Student: The target is a bacterial DUF5615 domain-containing protein.

Target sequence: MKLLLDEMWPPDMAGQLRHRGHDVEAVAERPELRGQPDPVVFDIAQTEGRAVVTENVIDYRPLAAVAISRGGSHCGLILTSNRRFPRHDPRTAGRLVTALHELLSRGLDLRDREYWVS

Starting minibinder sequence: SNLSEEERLNLMMFAYMERFMNALRGLITEEQAKKIRAILKDKSLSFKEKEKKLEEFFKKNLPEGEALFQMFRKYMERKRRQ

Co-folded model of the target and the binder:
């Protein structure tokens, strides 16, 4: 499973996951994706076969629904909440890297699914 | 500074809607794109009237149309502040 970290997540997290052998990229690392509307980011993620990692369920859940409603599919949504992963806490990035590493190591198929990180 | 605020907002709306429609190219038919462009080019409509007509069009004609239009509105607001 390949990941794309949404713009709210620091690019260092993608690097740490790549160091552990995972195919992970961040929007923050890709100048062509930074500042783009959510449909553009989502479309690129699907084209590249990447599940999107985001706190922004309000924007990404409708895009996933559109993909399914047309008889298509999407590569998965991995959702975080600020309650579980508060972005202003300096420990959050490390905790999320650990959780994503464990998720990726399980070899799950998240096609057409949401997964809430806990 | 030779353009009015209204003219700048209209140019911005047109440019960003074209980018938005390109990202939705599998969803929006060419017929629908033509109708969206007609709203954007209508000189009898104010910026707010164009926005309202675009919202109604998305809501009526596109799956998840209200959510998609709110994404567009948020995108425009973000770019206006940069």
């Amino acid at each position: 499973m390949k990941l794309l970290l949404d713009e709210m997540w620091p690019p260092d997290m993608a690097g740490q996951l790549r160091h552990r052998g995972h195919d992970v990229e961040a929007v923050a690392e890709r100048p062509e994706l930074r500042g783009q509307p959510d449909p553009v980011v989502f479309d690129i993620a699907q084209t590249e076969g990447r599940a999107v990692v985001t706190e922004n369920v309000i924007d990404y859940r409708p895009l996933a629904a559109v993909a399914i409603s047309r008889g298509g599919s999407h590569c998965g949504l991995i959702l975080t909440s600020n309650r579980r992963f508060p972005r202003h806490d300096p420990r959050t990035a490390g905790r999320l890297v650990t959780a994503l590493h464990e998720l990726l190591s399980r070899g799950l198929d998240l096609r057409d699914r949401e997964y809430w990180v806990s | 500074s030779n353009l009015s605020e209204e003219e700048r907002l209209n140019l911005m709306m047109f440019a960003y809607m074209e980018r938005f429609m390109n990202a939705l190219r599998g969803l929006i038919t060419e017929e629908q794109a033509k109708k969206i462009r007609a709203i954007l080019k209508d000189k009898s409509l104010s910026f707010k009237e164009k926005e309202k007509k675009l919202e109604e069009f998305f809501k009526k004609n596109l799956p998840e149309g209200e959510a998609l239009f709110q994404m567009f509105r948020k995108y425009m607001e973000r770019k206006r502040r940069q």

Tutor: Every structure and outcome here is a computed prediction, with nothing measured in a lab.

Student: The first candidate carries Y75W. The binder's Tyr75, in helix 4, rests against the target's Pro37. What does tryptophan do?

Tutor: Predicted binding is about the same, so the starting design remains the baseline. Trp75 still meets Pro37 and hydrogen-bonds to the backbone of the target's Gly35. Either aromatic side chain probably offers the proline a suitable flat face.

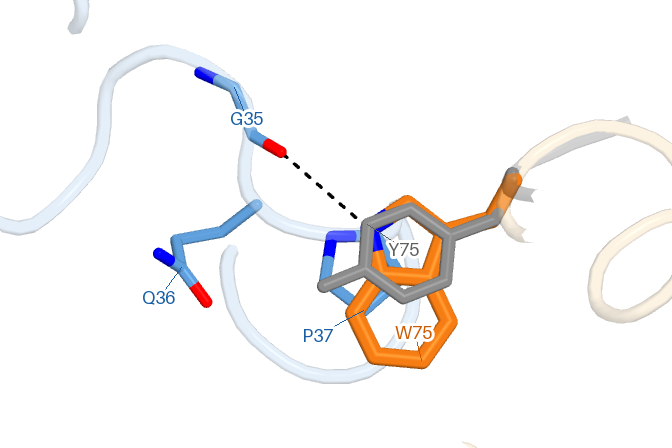
Y75W beside target Gly35, Gly35's neighbor Gln36 and Pro37, with the old side chain gray, the new one orange and target residues blue. Only one of the repeated predictions is pictured each time, with dashes for its possible hydrogen bonds; the discussion ignores those that don't recur across predictions.

Student: What about Y75L, replacing that ring on Pro37 with leucine?

Tutor: The modelled interface deteriorates sharply, and Tyr75 stays. No reliable pose emerges, so I can only infer that hydrophobicity without a broad ring is insufficient here.

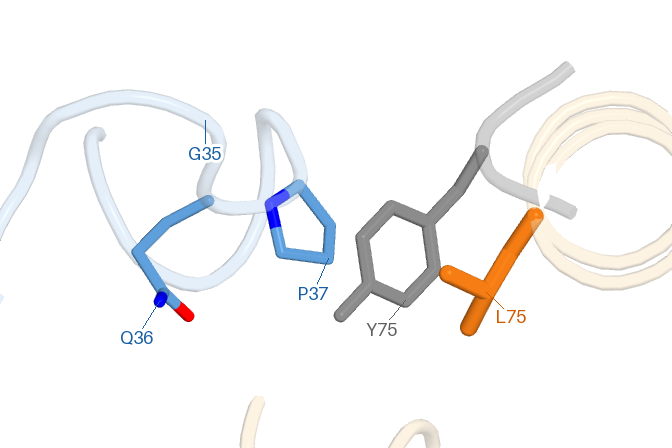
Y75L with the target's Gly35, Gln36 and Pro37.

Student: Also in helix 4, the binder's Met71 lies against target Pro39, Asp59, Pro62 and Leu63. How does M71H fare?

Tutor: Predicted binding is much weaker, so the baseline keeps methionine. This candidate cannot be placed with confidence. A flexible, nonpolar chain plausibly fits that largely hydrophobic patch better than a rigid, polar ring.

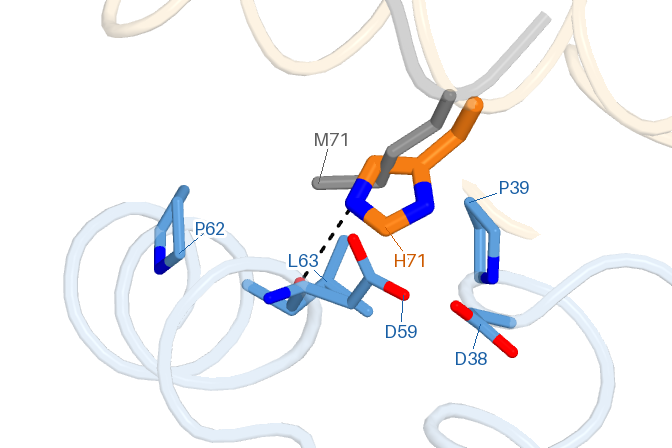
M71H among target Asp38, Pro39, Asp59, Pro62 and Leu63.

Student: In helix 1, the binder's Ala23 touches target Pro39 and Val40. What happens with A23H?

Tutor: It is predicted to destabilize the complex and is dropped. The bound arrangement is uncertain, but alanine may sit too close to the target to leave room for a ring.

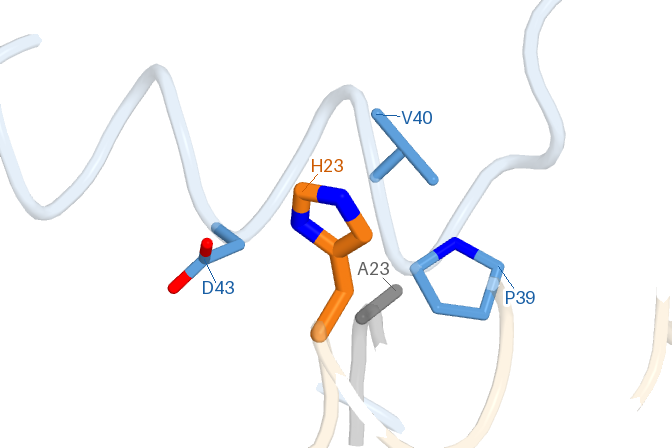
A23H near target Pro39, Val40 and Asp43.

Student: E64L changes a binder loop glutamate that leans on target Ala65 and Val66. What follows?

Tutor: The edit is predicted to impair binding, so Glu64 remains. Leucine might seem suited to those nonpolar neighbors, and without a dependable pose, the contacts cannot explain the loss.

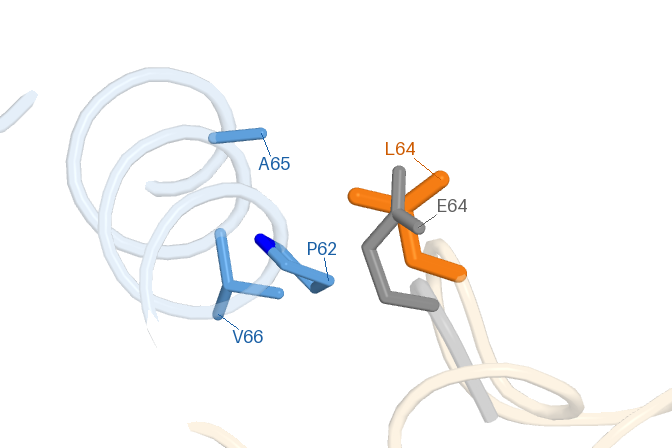
E64L alongside target Pro62, Ala65 and Val66.

Student: The binder's Lys74, in helix 4, forms a salt bridge with target Asp59. Does K74R make a difference?

Tutor: Predicted binding is stronger, and this candidate becomes the baseline. Arg74 keeps the salt bridge and also reaches target Ile58, although the binder's Met71 loses contact with target Pro62. Arginine's longer side chain and flat, charged tip probably add packing while preserving the charge pair.

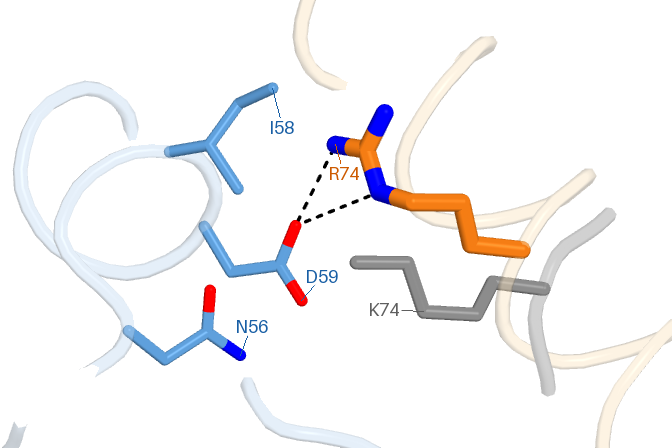
K74R with target Asn56, Ile58 and Asp59.

Student: Asn22, in the binder's helix 1, has no consistent contact with the target. What does N22Y do?

Tutor: The modelled interface is essentially unchanged, and the edit is not kept. Tyrosine finds no lasting partner either, which probably explains the indifference.

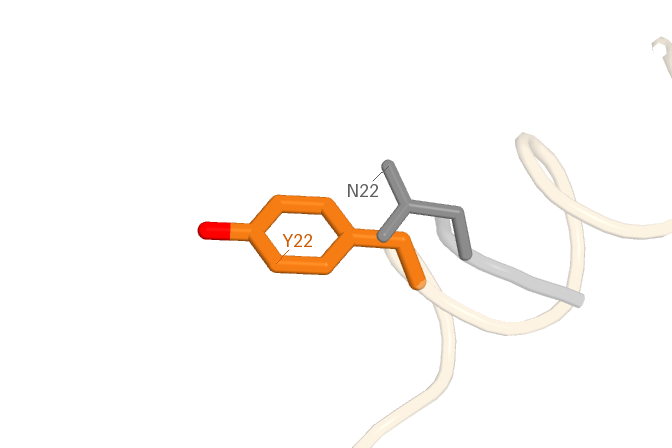
N22Y, with no target residue close enough to draw.

Student: In this baseline, the binder's Glu64 touches target Pro62, Ala65 and Val66. What if E64R reverses its charge?

Tutor: Predicted binding weakens, leaving glutamate in place. Of those partners, Arg64 retains only Val66. The lost packing may be responsible, and a positive charge could also be unwelcome on a target helix that carries Arg70.

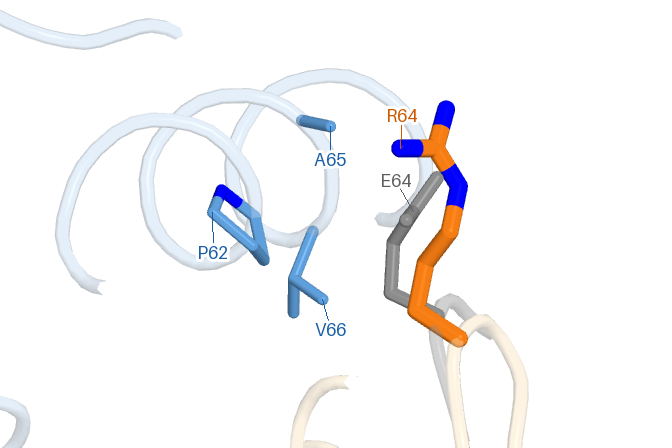
E64R beside target Pro62, Ala65 and Val66.

Student: The binder's Ala67, in helix 4, sits against target Pro62. How does A67L turn out?

Tutor: It is predicted to destabilize the complex severely, so alanine stays. There is no trustworthy pose to inspect. One possibility is that a larger side chain hinders the helix's close approach to the proline.

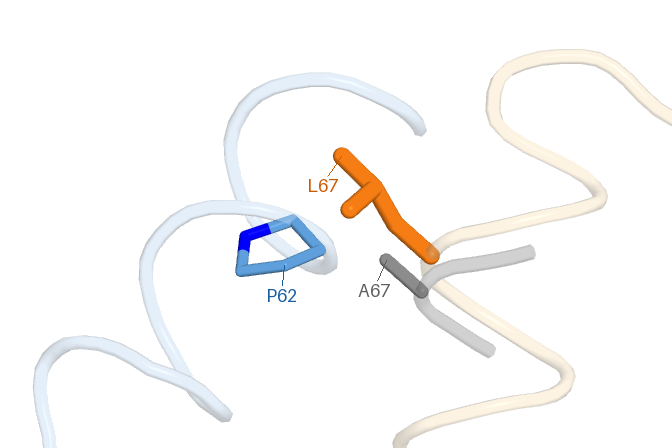
The binder's A67L edit with target Pro62.

Student: Leu27, in a binder loop, contacts target Val66 and Arg70. What comes of L27Y?

Tutor: The modelled interface improves, and L27Y joins K74R in the baseline. Tyr27 keeps those neighbors, reaches the target's own Ala67, and makes a hydrogen bond from its backbone to Arg70. The ring probably covers more of this target helix while settling the loop into a position suited to that bond.

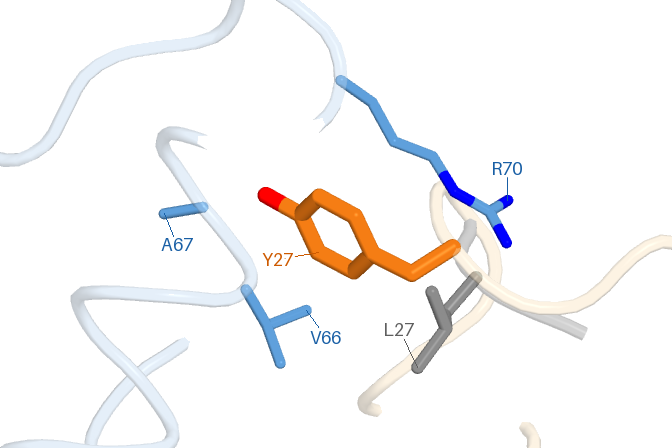
L27Y with the target's Val66, Ala67 and Arg70.

Student: The binder's Tyr75 now lies along target Gln36 and Pro37 and hydrogen-bonds to the Gly35 backbone. What about Y75K?

Tutor: Predicted binding is far weaker, and tyrosine is retained. Lys75 hydrogen-bonds to the target's Gln36 backbone and forms a salt bridge with its Asp38. Elsewhere, binder Tyr16 meets target Pro37, binder Arg19 hydrogen-bonds to target Gln36, and the backbone of binder Arg25 bonds to target Arg70. However, the binder's Phe20, Tyr27 and Glu64 lose their packing against target Pro37, Ala67 and Pro62, respectively. The new, mostly polar contacts apparently cannot replace an aromatic ring and the fit it supports.

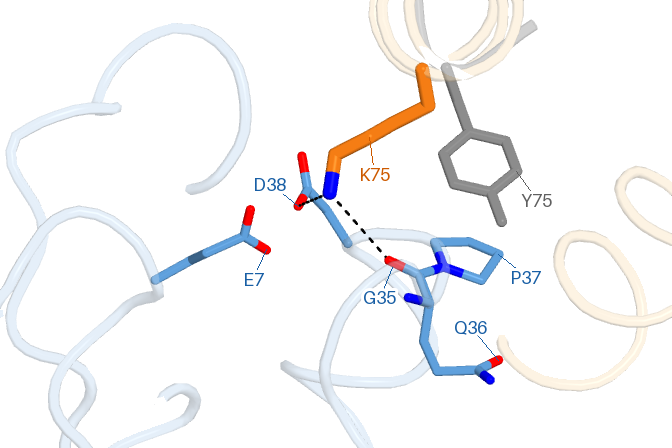
Y75K with target Glu7, Gly35, Gln36, Pro37 and Asp38.

Student: Gly26, in the binder's loop, only grazes target Arg70. What is the effect of G26K?

Tutor: It is predicted to improve binding greatly and enters the baseline. Lys26 has no persistent target contact, so the contacts do not explain the gain. Replacing glycine might restrain the loop, or the positive charge might complement nearby acidic target residues, but both ideas are conjecture.

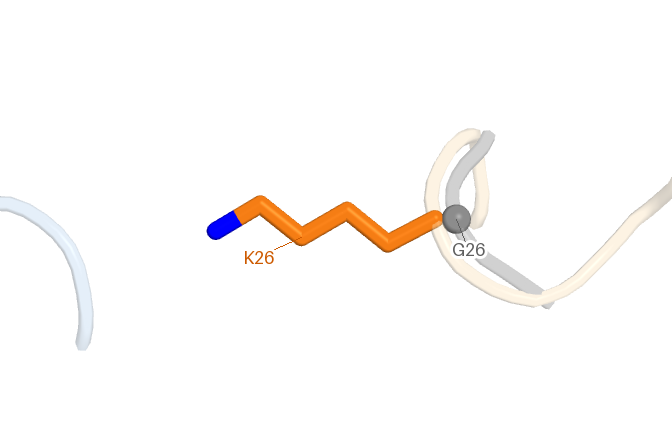
G26K, with no target residue near enough to show.

Student: Back at the binder's Ala67, which still touches target Pro62, what does A67F give?

Tutor: The modelled interface deteriorates, so the baseline holds. Phe67 still meets Pro62 but gains no other partner. Together with leucine, this suggests a preference for a small residue, though the penalty does not simply grow with size.

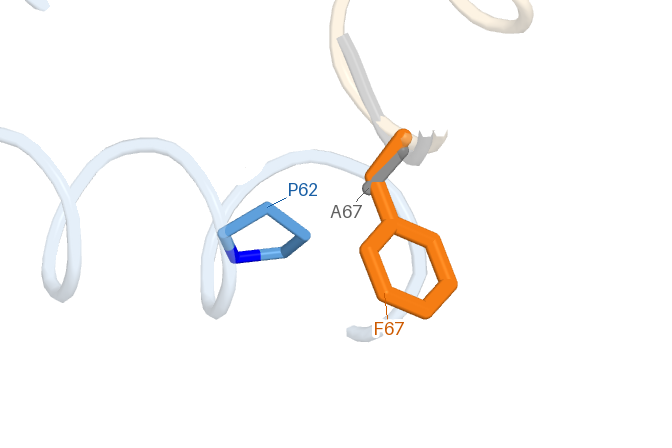
The binder's A67F edit beside target Pro62.

Student: And A23Y, where the binder's alanine rests on target Pro39 and Val40?

Tutor: That is predicted to impair binding heavily, and Ala23 stays. Tyr23 keeps those contacts and adds target Pro37, while binder Lys26 gains a salt bridge with target Asp43. But binder Phe20 comes off Pro37, and binder Tyr75 loses its hydrogen bond to the target's Gly35 backbone and its packing against Gln36. The ring seems to displace its neighbors, consistent with the crowding suspected for histidine.

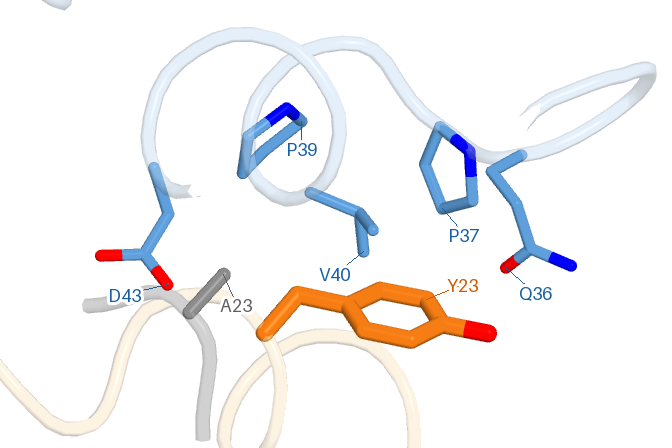
A23Y among target Gln36, Pro37, Pro39, Val40 and Asp43.

Student: E64T puts threonine where the binder's glutamate spans target Pro62, Ala65 and Val66. How does it compare?

Tutor: Predicted binding is weaker, so Glu64 is kept. Thr64 touches Pro62 and hydrogen-bonds to its backbone, but no longer reaches Ala65 or Val66. Since leucine and arginine also fall short, glutamate's particular combination of length and charge may be what matters.

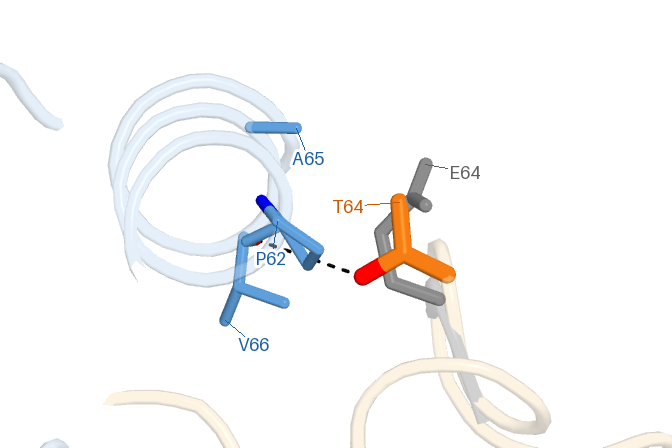
E64T near target Pro62, Ala65 and Val66.

Student: The binder's Ala15, in helix 1, makes no regular target contact. What does A15R change?

Tutor: Predicted binding stays about level, and the edit is left out. Arg15 also forms no stable contact, suggesting that extra positive charge does not help just anywhere on the binder.

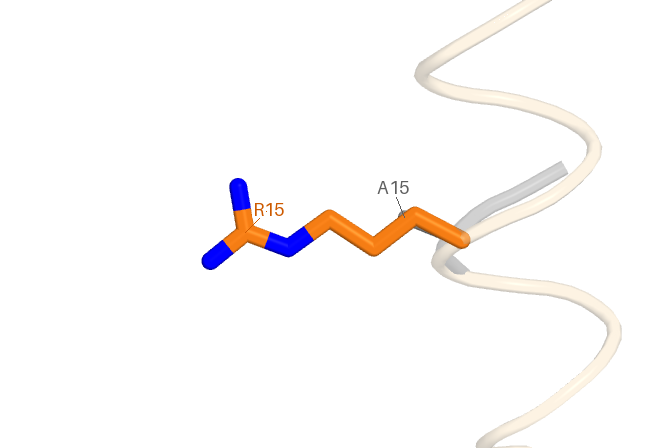
A15R, with no target residue within drawing range.

Student: What about N22Y on the present baseline, where the binder's Asn22 still lacks a steady partner?

Tutor: Again the modelled interface is much the same, and asparagine remains. Tyr22 does not engage the target consistently, so this position probably faces away from the contact surface.

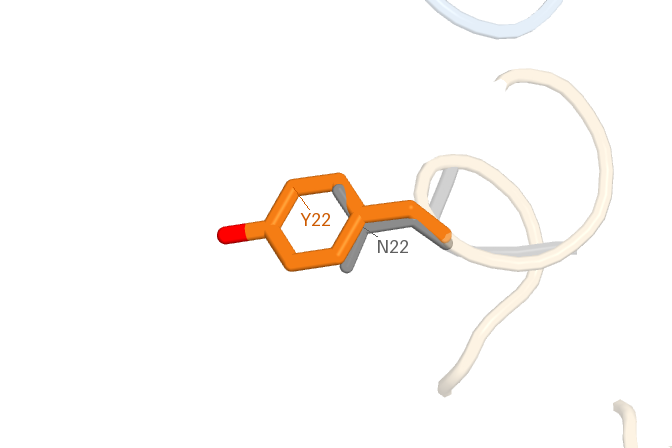
N22Y on the later baseline, with no target residue close enough to appear.

Student: Which candidate is best overall?

Tutor: The one combining K74R, L27Y and G26K. Its predicted binding is far stronger than the starting design's, and its interface is modelled with confidence.

Final sequence: SNLSEEERLNLMMFAYMERFMNALRKYITEEQAKKIRAILKDKSLSFKEKEKKLEEFFKKNLPEGEALFQMFRRYMERKRRQ

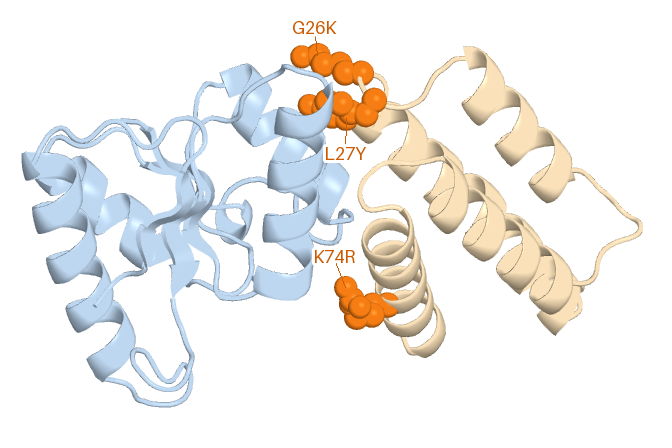
The whole final complex, with the target pale blue, the binder pale orange and the side chains from G26K, L27Y and K74R as orange spheres.

Student: So what does this target want from a binder?

Tutor: The predictions favor close, largely nonpolar packing around the target's Pro37, Pro39 and Pro62. On the binder's helix 4, that means an aromatic residue at 75, tyrosine or tryptophan, against target Pro37 and hydrogen-bonded to the Gly35 backbone. Flexible methionine is preferred over histidine at 71, where it meets target Pro39, Asp59 and Leu63, and arginine over lysine at 74, opposite Asp59.

In the binder's loops, they favor tyrosine at 27 against target Val66, Ala67 and Arg70, glutamate at 64 across target Pro62, Ala65 and Val66, and lysine over glycine at 26, for reasons that remain unclear. The binder's Phe20 also covers target Pro37 and Pro39, and its Arg25 pairs with target Asp43, though no candidate tests either.

The predictions disfavor bulky replacements for the binder's Ala23 and Ala67, leucine or lysine at 75, and leucine, arginine or threonine at 64. New contacts appear to be a poor trade when they disturb the packing around the target's prolines.